Tuning an antibody against a BLUF domain-containing protein

The surface this antibody Fv covered, on a BLUF domain-containing protein from Aureimonas, consisted of a helix near the end of the chain and the strands beside it. It offered hydrophobic side chains to pack against, bordered by mostly acidic charges. No measurements enter this account: every structure and effect was predicted.

Target sequence: MLIRLTYASLLAHDCGPTCINDIVALSAPANQSRGITGVLAVDGERVLQILEGPKEAVVQLYEHIRKDDRHHGVVELDRAIIKAPHFEAWGMVKRSMADAVMLSETL

Starting antibody: VH: QVELVQSGAEVKKPGESLKISCKGSGYRFTRKRVGWVRQAPGKGLEWMGIINVRNGNTRYSPSFQGQVTISADKSISTAYLQWSSLKASDTAMYYCATVNLLLFLIVYWGQGTLVTVSS VL: DIALTQPASVSGSPGQSITISCTGTSSDVGGYKYVSWYQQHPGKAPKLMIYDVTKRLSGVSNRFSGSKSGNTASLTISGLQAEDEADYYCSSGDSETYEVVFGGGTKLTVL

The two are predicted to dock like this:
């Protein structure tokens, strides 16, 4: 069963670009093979991420992300069952905050 | 994919009450913020206020605070705009819309409900 | 309460370019970096054309372009066509009042 999960968060003050990559666990090769794709947007300290993939894989990744204390105010904005992924086999793609918001509003 | 369908046009007299509706389709409507926009005949768009459908929290433009009530019933995916006592100056087209507060962006608009208030 | 300032009307002939201005303050257009534009044909609901100052919604012609400088945003329509005749509204957020703010609207007439 495939799902799409969207969340927002705020980076801790001392969390730079490398820090955000670690928080969202830009995947080990094994996680890439599990079919997780999506969009990541960072604008200052604001983070928005859309995750698509098998439910178990996406939920497990999100729980790791949610528990990381290098960001706070993690809010799940949407979770939906989907029939097919919107993002083809590209993995996690960075987008501007405006584009990620538009995708989250229209998908 | 998101569709907003508003209730039909209304013809009312001053002093009457009115409640118009905005029904959302799509499985995520209750996760949306719904705004209301007024457009008097021949005039521009005026922001009225917004509701978080999930928790019922509302915020009104100062010009409309105390003039209208914005509410929602998430169980039927519907937002409402209501007046306890209509005035002739309430004659306008009223749009509901989905609003993203990170961008202050209106993404989907309802078709509008024309309210005419005359004696 | 504070409306963004747009010209009441602009006009152009088919094939020409026109620009619609939208002037606000440092608390909306100038400081809150997101500006959007809506098109409204007579009798119809507005529709989103441009977001984030310059980004066109999918399906919007590249004849429409947006820009911003200081407290003024601009919508430029090139190669003007009859169907472009409509009302155009800019919008932004106001970081002090935390509200959606509209411009007064501009009626575009194609001669």
């Amino acid at each position: 069963m495939l799902i799409r999960l969207t969340y927002a968060s705020l980076l801790a003050h001392d969390c730079g670009p490398t820090c955000i990559n670690d928080i969202v666990a830009l995947s080990a090769p094994a996680n890439q093979s599990r079919g997780i794709t999506g969009v990541l947007a960072v604008d200052g300290e604001r983070v928005l991420q859309i995750l698509e993939g098998p439910k178990e894989a996406v939920v497990q990744l999100y729980e790791h992300i949610r528990k990381d204390d290098r960001h706070h105010g993690v809010v799940e904005l949407d979770r939906a069952i989907i029939k097919a992924p919107h993002f083809e086999a590209w993995g996690m793609v960075k987008r501007s905050m405006a584009d990620a918001v538009m995708l989250s509003e229209t998908l | 994919q998101v569709e907003l369908v508003q209730s039909g046009a209304e013809v009312k007299k001053p002093g009457e009450s009115l409640k118009i509706s905005c029904k959302g389709s799509g499985y995520r409507f209750t996760r949306k913020r719904v705004g209301w926009v007024r457009q008097a005949p021949g005039k521009g768009l005026e922001w009225m206020g917004i509701i978080n459908v999930r928790n019922g929290n509302t915020r009104y433009s100062p010009s409309f605070q105390g003039q209208v009530t914005i509410s929602a019933d998430k169980s039927i995916s519907t937002a409402y705009l209501q007046w306890s006592s209509l005035k002739a100056s309430d004659t306008a087209m009223y749009y509901c819309a989905t609003v993203n507060l990170l961008l202050f962006l209106i993404v989907y608009w309802g078709q509008g409900t024309l309210v005419t208030v005359s004696s | 309460d504070i409306a963004l300032t747009q010209p009441a009307s602009v006009s152009g002939s088919p094939g020409q370019s026109i620009t619609i201005s939208c002037t606000g303050t440092s608390s909306d257009v100038g400081g809150y970096k997101y500006v959007s534009w809506y098109q409204q044909h007579p009798g119809k609901a507005p529709k989103l054309m441009i977001y984030d100052v310059t980004k066109r919604l999918s399906g919007v012609s590249n004849r429409f372009s947006g820009s911003k400088s200081g407290n003024t945003a601009s919508l430029t329509i090139s190669g003007l066509q009859a169907e472009d005749e409509a009302d155009y509204y800019c919008s932004s957020g106001d970081s002090e009042t935390y509200e959606v703010v509209f411009g007064g609207g501009t009626k575009l007439t194609v001669l």

H: and L: mark the antibody's heavy and light chains, and residues without a prefix belong to the target. Numbering is sequential along each chain.

Step 1. H:Leu103His/L:Tyr51Val/L:Leu57Lys brought a large predicted loss in complex formation. The original side chains lay against Ala98, Val101 and Met102 on the target helix. The variant could not be placed reliably, but making this hydrophobic contact more polar and removing the tyrosine ring plausibly disrupted it.

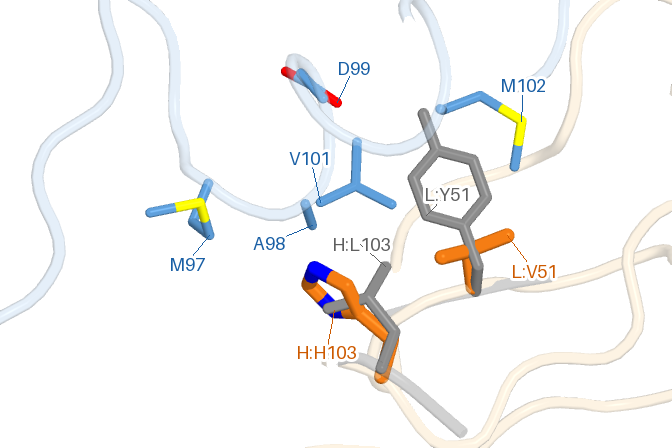
L:Tyr51Val and H:Leu103His overlaid on the earlier pose near Ala98, Val101 and Met102, with old side chains gray, new ones orange and target residues blue. Throughout, dashed lines are the polar contacts of just the one model drawn; a bond that most other predictions lack is treated as absent in the text.

Step 2. With L:Tyr34Phe/L:Lys55Gly/L:Leu57Tyr, predicted affinity decreased relative to the starting design. No dependable pose emerged. Still, phenylalanine lacks the hydroxyl to keep L:Tyr34's hydrogen bond with Asp43, and glycine cannot reproduce L:Lys55's salt bridge to Asp99.

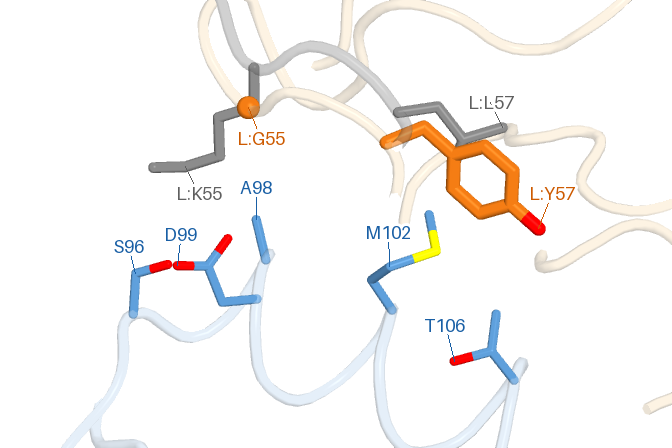
L:Lys55Gly and L:Leu57Tyr with Ala98, Asp99 and Met102.

Step 3. Once H:Arg28Lys/H:Arg31Lys/H:Leu102Trp was made, modelled recognition of the target improved greatly, and this became the best design so far. H:Leu102 had rested on Arg46 and Val101, whereas the tryptophan reached Ala8, Arg46, Val47 and Met97. H:Lys31 kept the salt bridge to Asp78 and added a hydrogen bond to the Ser104 backbone. H:Lys28 only grazed Asp78, and H:Tyr27 left Ala80. The broad indole ring, spanning strands and helix, seemed the likeliest contributor, although it was not tested alone.

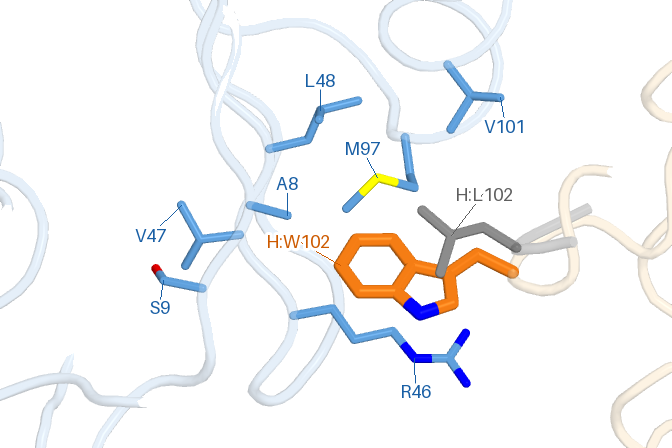
H:Leu102Trp among Ala8, Arg46, Val47, Met97 and Val101.

Step 4. The H:Lys28Arg/H:Trp102Phe/L:Lys55Arg variant was expected to bind far more weakly than the best design so far. Both arginines preserved charge, so suspicion fell on the smaller ring at H:102, though there was no trustworthy pose to check.

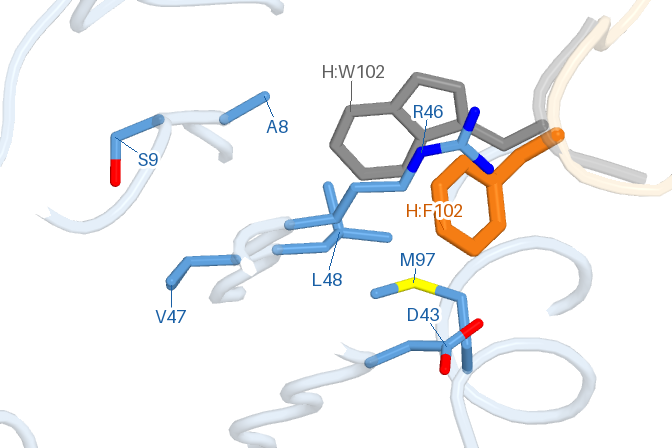
H:Trp102Phe overlaid on the earlier pose beside Ala8, Arg46, Val47 and Met97.

Step 5. For H:Arg54Met/H:Asn100Glu/L:Tyr34Arg, the computed consequence was a large loss in binding. H:Asn100 had touched Val101, and L:Tyr34 had hydrogen-bonded to Asp43. The new contacts were uncertain, but a glutamate may have been unwelcome near a hydrophobic patch and the acidic Glu105.

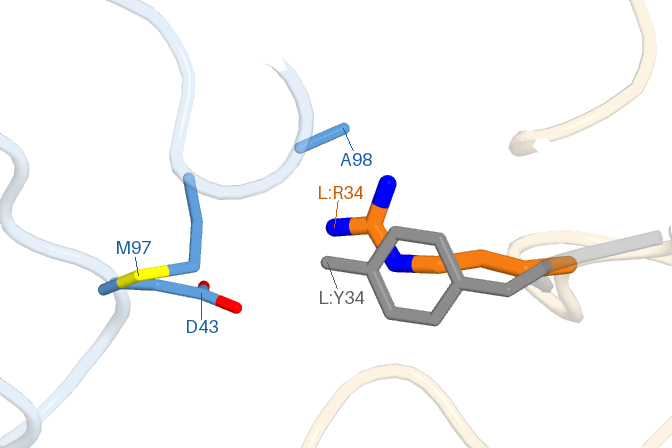
L:Tyr34Arg overlaid on the earlier pose near Asp43, Met97 and Ala98.

Step 6. With H:Trp102Phe/L:Val29Ile/L:Leu57Pro, predicted affinity fell steeply. The phenylalanine met Arg46, Met97 and Val101 but missed Ala8 and Val47, suggesting that it lacked tryptophan's reach. The proline gave up L:Leu57's contact with Met102, while L:29 made no lasting contact in either form.

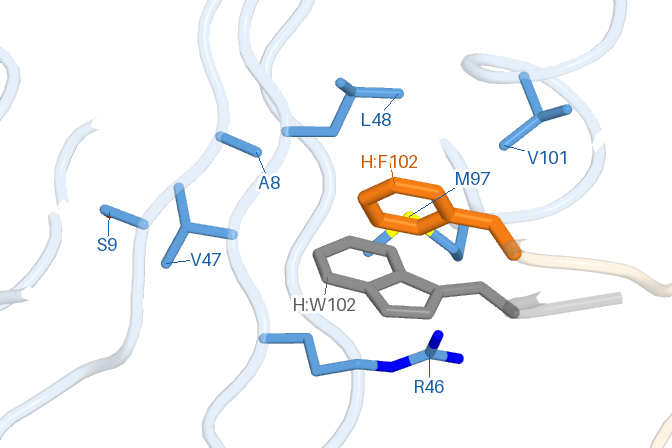
H:Trp102Phe with Ala8, Arg46, Val47, Met97 and Val101.

Step 7. After H:Val107Leu/L:Gly31Arg/L:Glu96Arg, predicted recognition improved, and all three substitutions were carried forward. H:Val107 had leaned on Glu105, and the longer leucine reached Met102 as well, perhaps covering the helix more fully. Neither arginine touched the target consistently, but their added positive charge might have helped at a distance from this acidic surface.

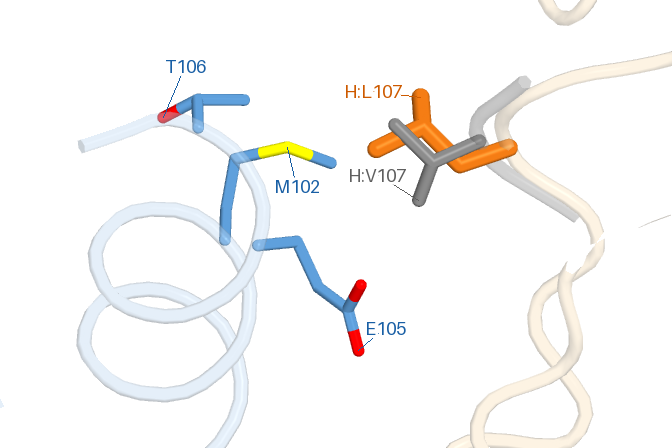
H:Val107Leu beside Met102, Glu105 and Thr106.

Step 8. The H:Trp102Leu/H:Leu105Phe/L:Lys55Arg variant was predicted to bind much more weakly than the best design so far. H:Phe105 settled against Val101, Met102 and Glu105, and L:Arg55 added a hydrogen bond to Ser96. However, H:Leu102 merely brushed Arg46 and Val101. Extra contact along the helix apparently could not replace the tryptophan's hold on the strands.

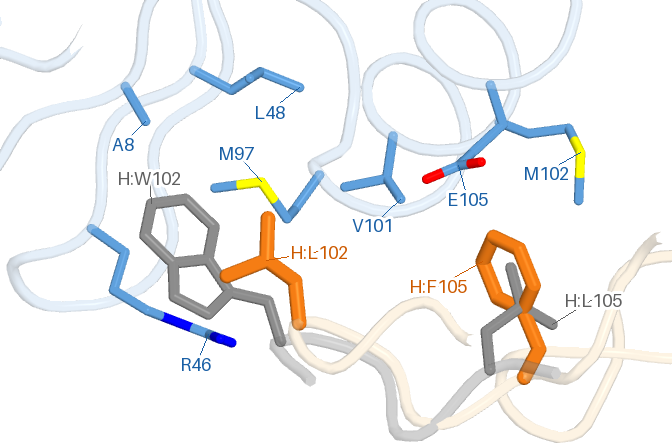
H:Trp102Leu and H:Leu105Phe with Arg46, Val101, Met102 and Glu105.

Step 9. H:Arg54Met/L:Tyr34Arg/L:Tyr98Asp meant a loss in modelled complex formation. L:Arg34 replaced the hydrogen bond to Asp43 with a salt bridge, but Arg46 lost its hydrogen bonds to both L:Tyr98 and the H:Trp102 backbone. Despite its complementary charge, the shorter L:Asp98 did not engage Arg46. These losses may have outweighed the new salt bridges, including one from H:Lys28 to Asp78.

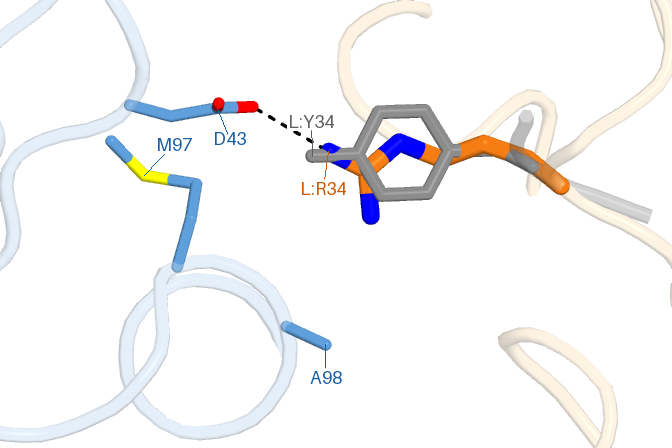
L:Tyr34Arg with Asp43, Met97 and Ala98.

Step 10. With H:Trp102Asp/H:Leu105Ile/L:Lys55Asn, computed affinity dropped sharply. The small, charged aspartate touched only Val101, abandoning the largely hydrophobic site the tryptophan had occupied. L:Asn55 traded the Asp99 salt bridge for a hydrogen bond, and H:Ile105's contact with Met102 evidently did not compensate.

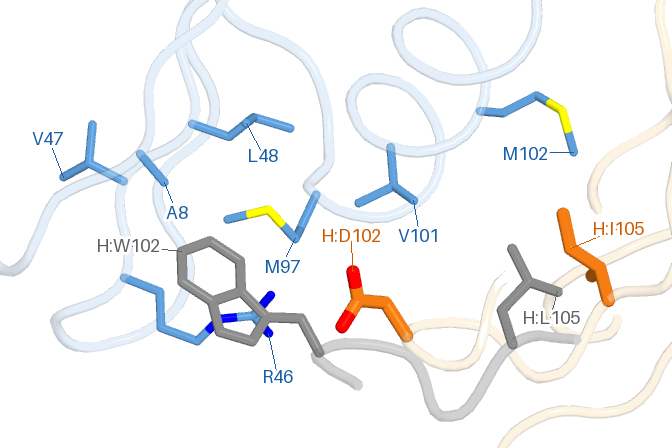
H:Trp102Asp and H:Leu105Ile near Ala8, Arg46, Val101 and Met102.

Step 11. When H:Lys31Leu/L:Lys55Asn/L:Leu57Trp was made, predicted recognition deteriorated severely. The antibody adopted a different pose, with L:Trp57 on Ala98, Val101 and Met102, L:Asn55 against Asp43, and H:Leu31 without a stable partner. Removing the salt bridges to Asp78 and Asp99 may have released the original orientation.

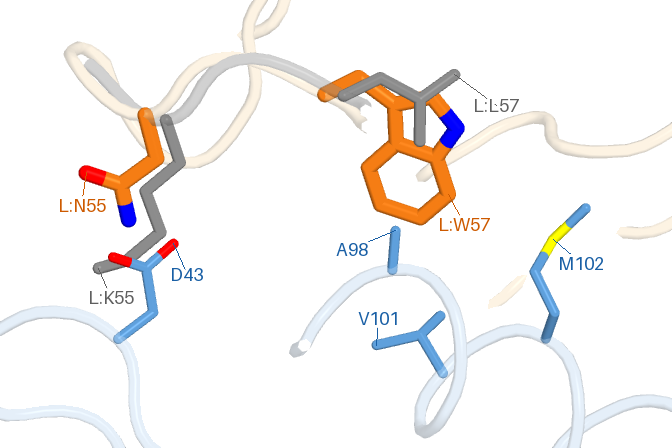
L:Leu57Trp and L:Lys55Asn near Asp43, Ala98, Val101 and Met102, with the old binder overlaid on the new pose.

Step 12. The H:Lys31Arg/H:Trp102Leu/L:Tyr98Leu variant was expected to show far weaker binding. H:Arg31 still paired with Asp78, so the leucines were the likelier cause. H:Leu102 reached only Arg46 and Val101, and L:Leu98 had no hydroxyl to offer Arg46.

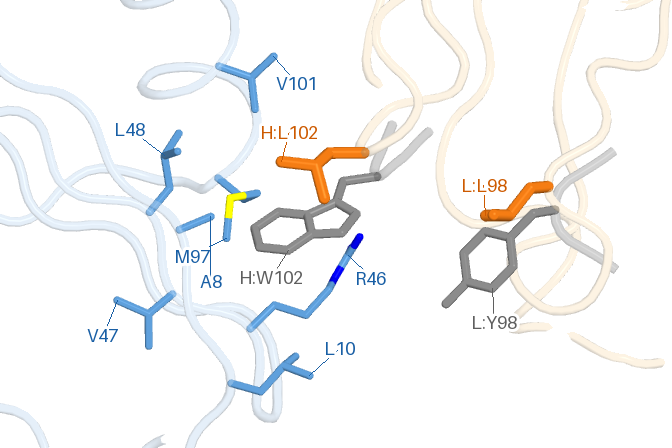
H:Trp102Leu and L:Tyr98Leu with Ala8, Arg46, Val47 and Val101.

Step 13. H:Arg54Ser/L:Tyr51Ala/L:Asp52Gly produced a large predicted loss in binding. L:Ala51 still touched Met102, but L:Gly52 only skimmed Ala98, and H:Ser54 lost the arginine's faint contact with Val75 through Leu77. H:Lys31 also lost its bond to the Ser104 backbone. The smaller side chains probably left a looser fit.

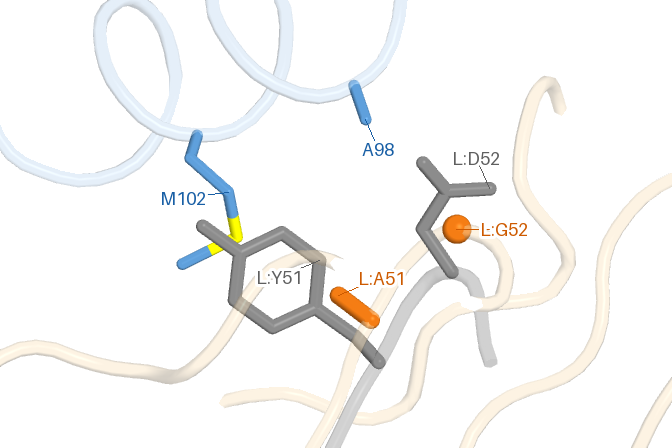
L:Tyr51Ala and L:Asp52Gly beside Ala98 and Met102.

Step 14. With H:Asn52Asp/H:Trp102Leu/H:Leu105Met, modelled affinity decreased greatly. H:52 had no regular target contact before or after, and H:Met105 lay against Met102. H:Leu102 touched Val101 alone, again pointing to the vacated tryptophan site.

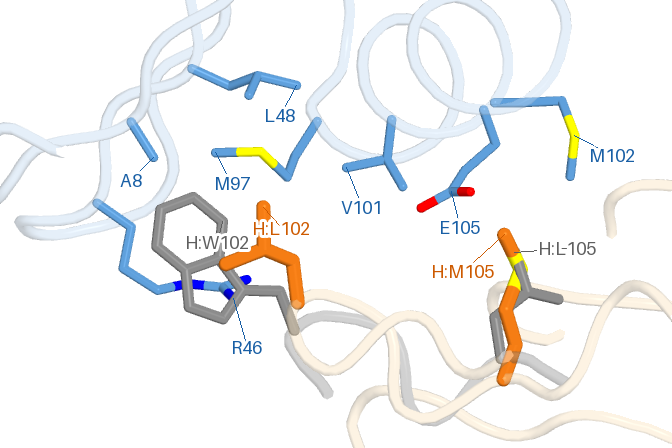
H:Trp102Leu and H:Leu105Met with Ala8, Arg46, Val101 and Met102.

Step 15. After H:Lys32Phe/L:Tyr51Asn/L:Leu57Tyr, predicted recognition was far poorer. H:Lys32 had held Glu105 by a salt bridge and a bond to its backbone, while L:Tyr51 and L:Leu57 had covered Met102. The pose changed and none of the replacements kept a firm contact, suggesting that the originals helped seat the helix.

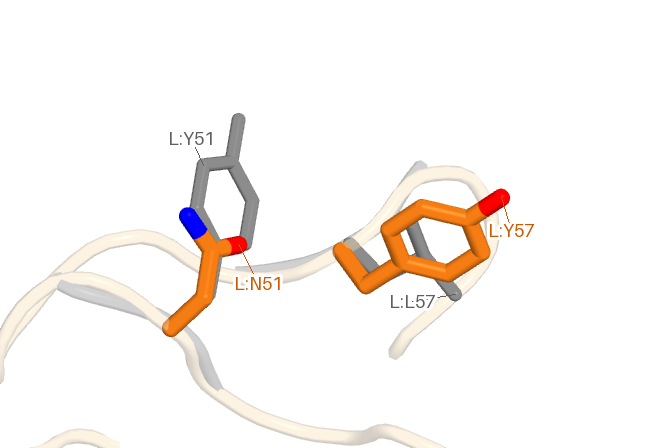
L:Tyr51Asn and L:Leu57Tyr, with the old binder overlaid on the new pose.

The best design overall came from step 7, carrying H:Arg28Lys/H:Arg31Lys/H:Leu102Trp/H:Val107Leu/L:Gly31Arg/L:Glu96Arg. It was predicted to bind far better than the starting antibody, with moderate confidence in the modelled interface.

Final antibody: VH: QVELVQSGAEVKKPGESLKISCKGSGYKFTKKRVGWVRQAPGKGLEWMGIINVRNGNTRYSPSFQGQVTISADKSISTAYLQWSSLKASDTAMYYCATVNLWLFLILYWGQGTLVTVSS VL: DIALTQPASVSGSPGQSITISCTGTSSDVGRYKYVSWYQQHPGKAPKLMIYDVTKRLSGVSNRFSGSKSGNTASLTISGLQAEDEADYYCSSGDSRTYEVVFGGGTKLTVL

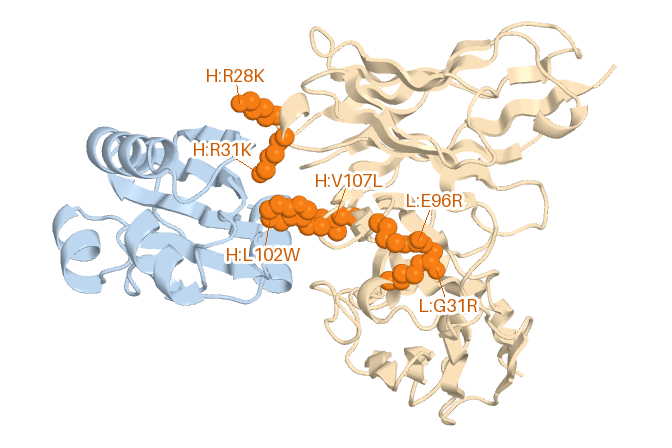
The final complex, with the target pale blue, the binder pale orange and side chains that differ from the start as orange spheres.

Because substitutions always came in groups, the preferences of single positions remain inferences. Most consistently, the predictions favored tryptophan at H:102, against Ala8, Arg46, Val47 and Met97. Along the helix, they favored hydrophobic cover for Ala98, Val101 and Met102 from H:Leu103, H:Leu107, L:Tyr51 and L:Leu57, supported by H:Asn100 and L:Asp52.

Around that core, they favored positive side chains facing the target's acids: H:Lys31 at Asp78, H:Lys32 at Glu105, L:Lys33 at Asp43 and L:Lys55 at Asp99. L:Tyr34 and L:Tyr98 supplied hydrogen bonds to Asp43 and Arg46. The predictions argued against swapping those tyrosines for charged residues, removing the salt bridges, shrinking the helix contacts or making them polar, and above all putting phenylalanine, leucine or aspartate in the tryptophan's place.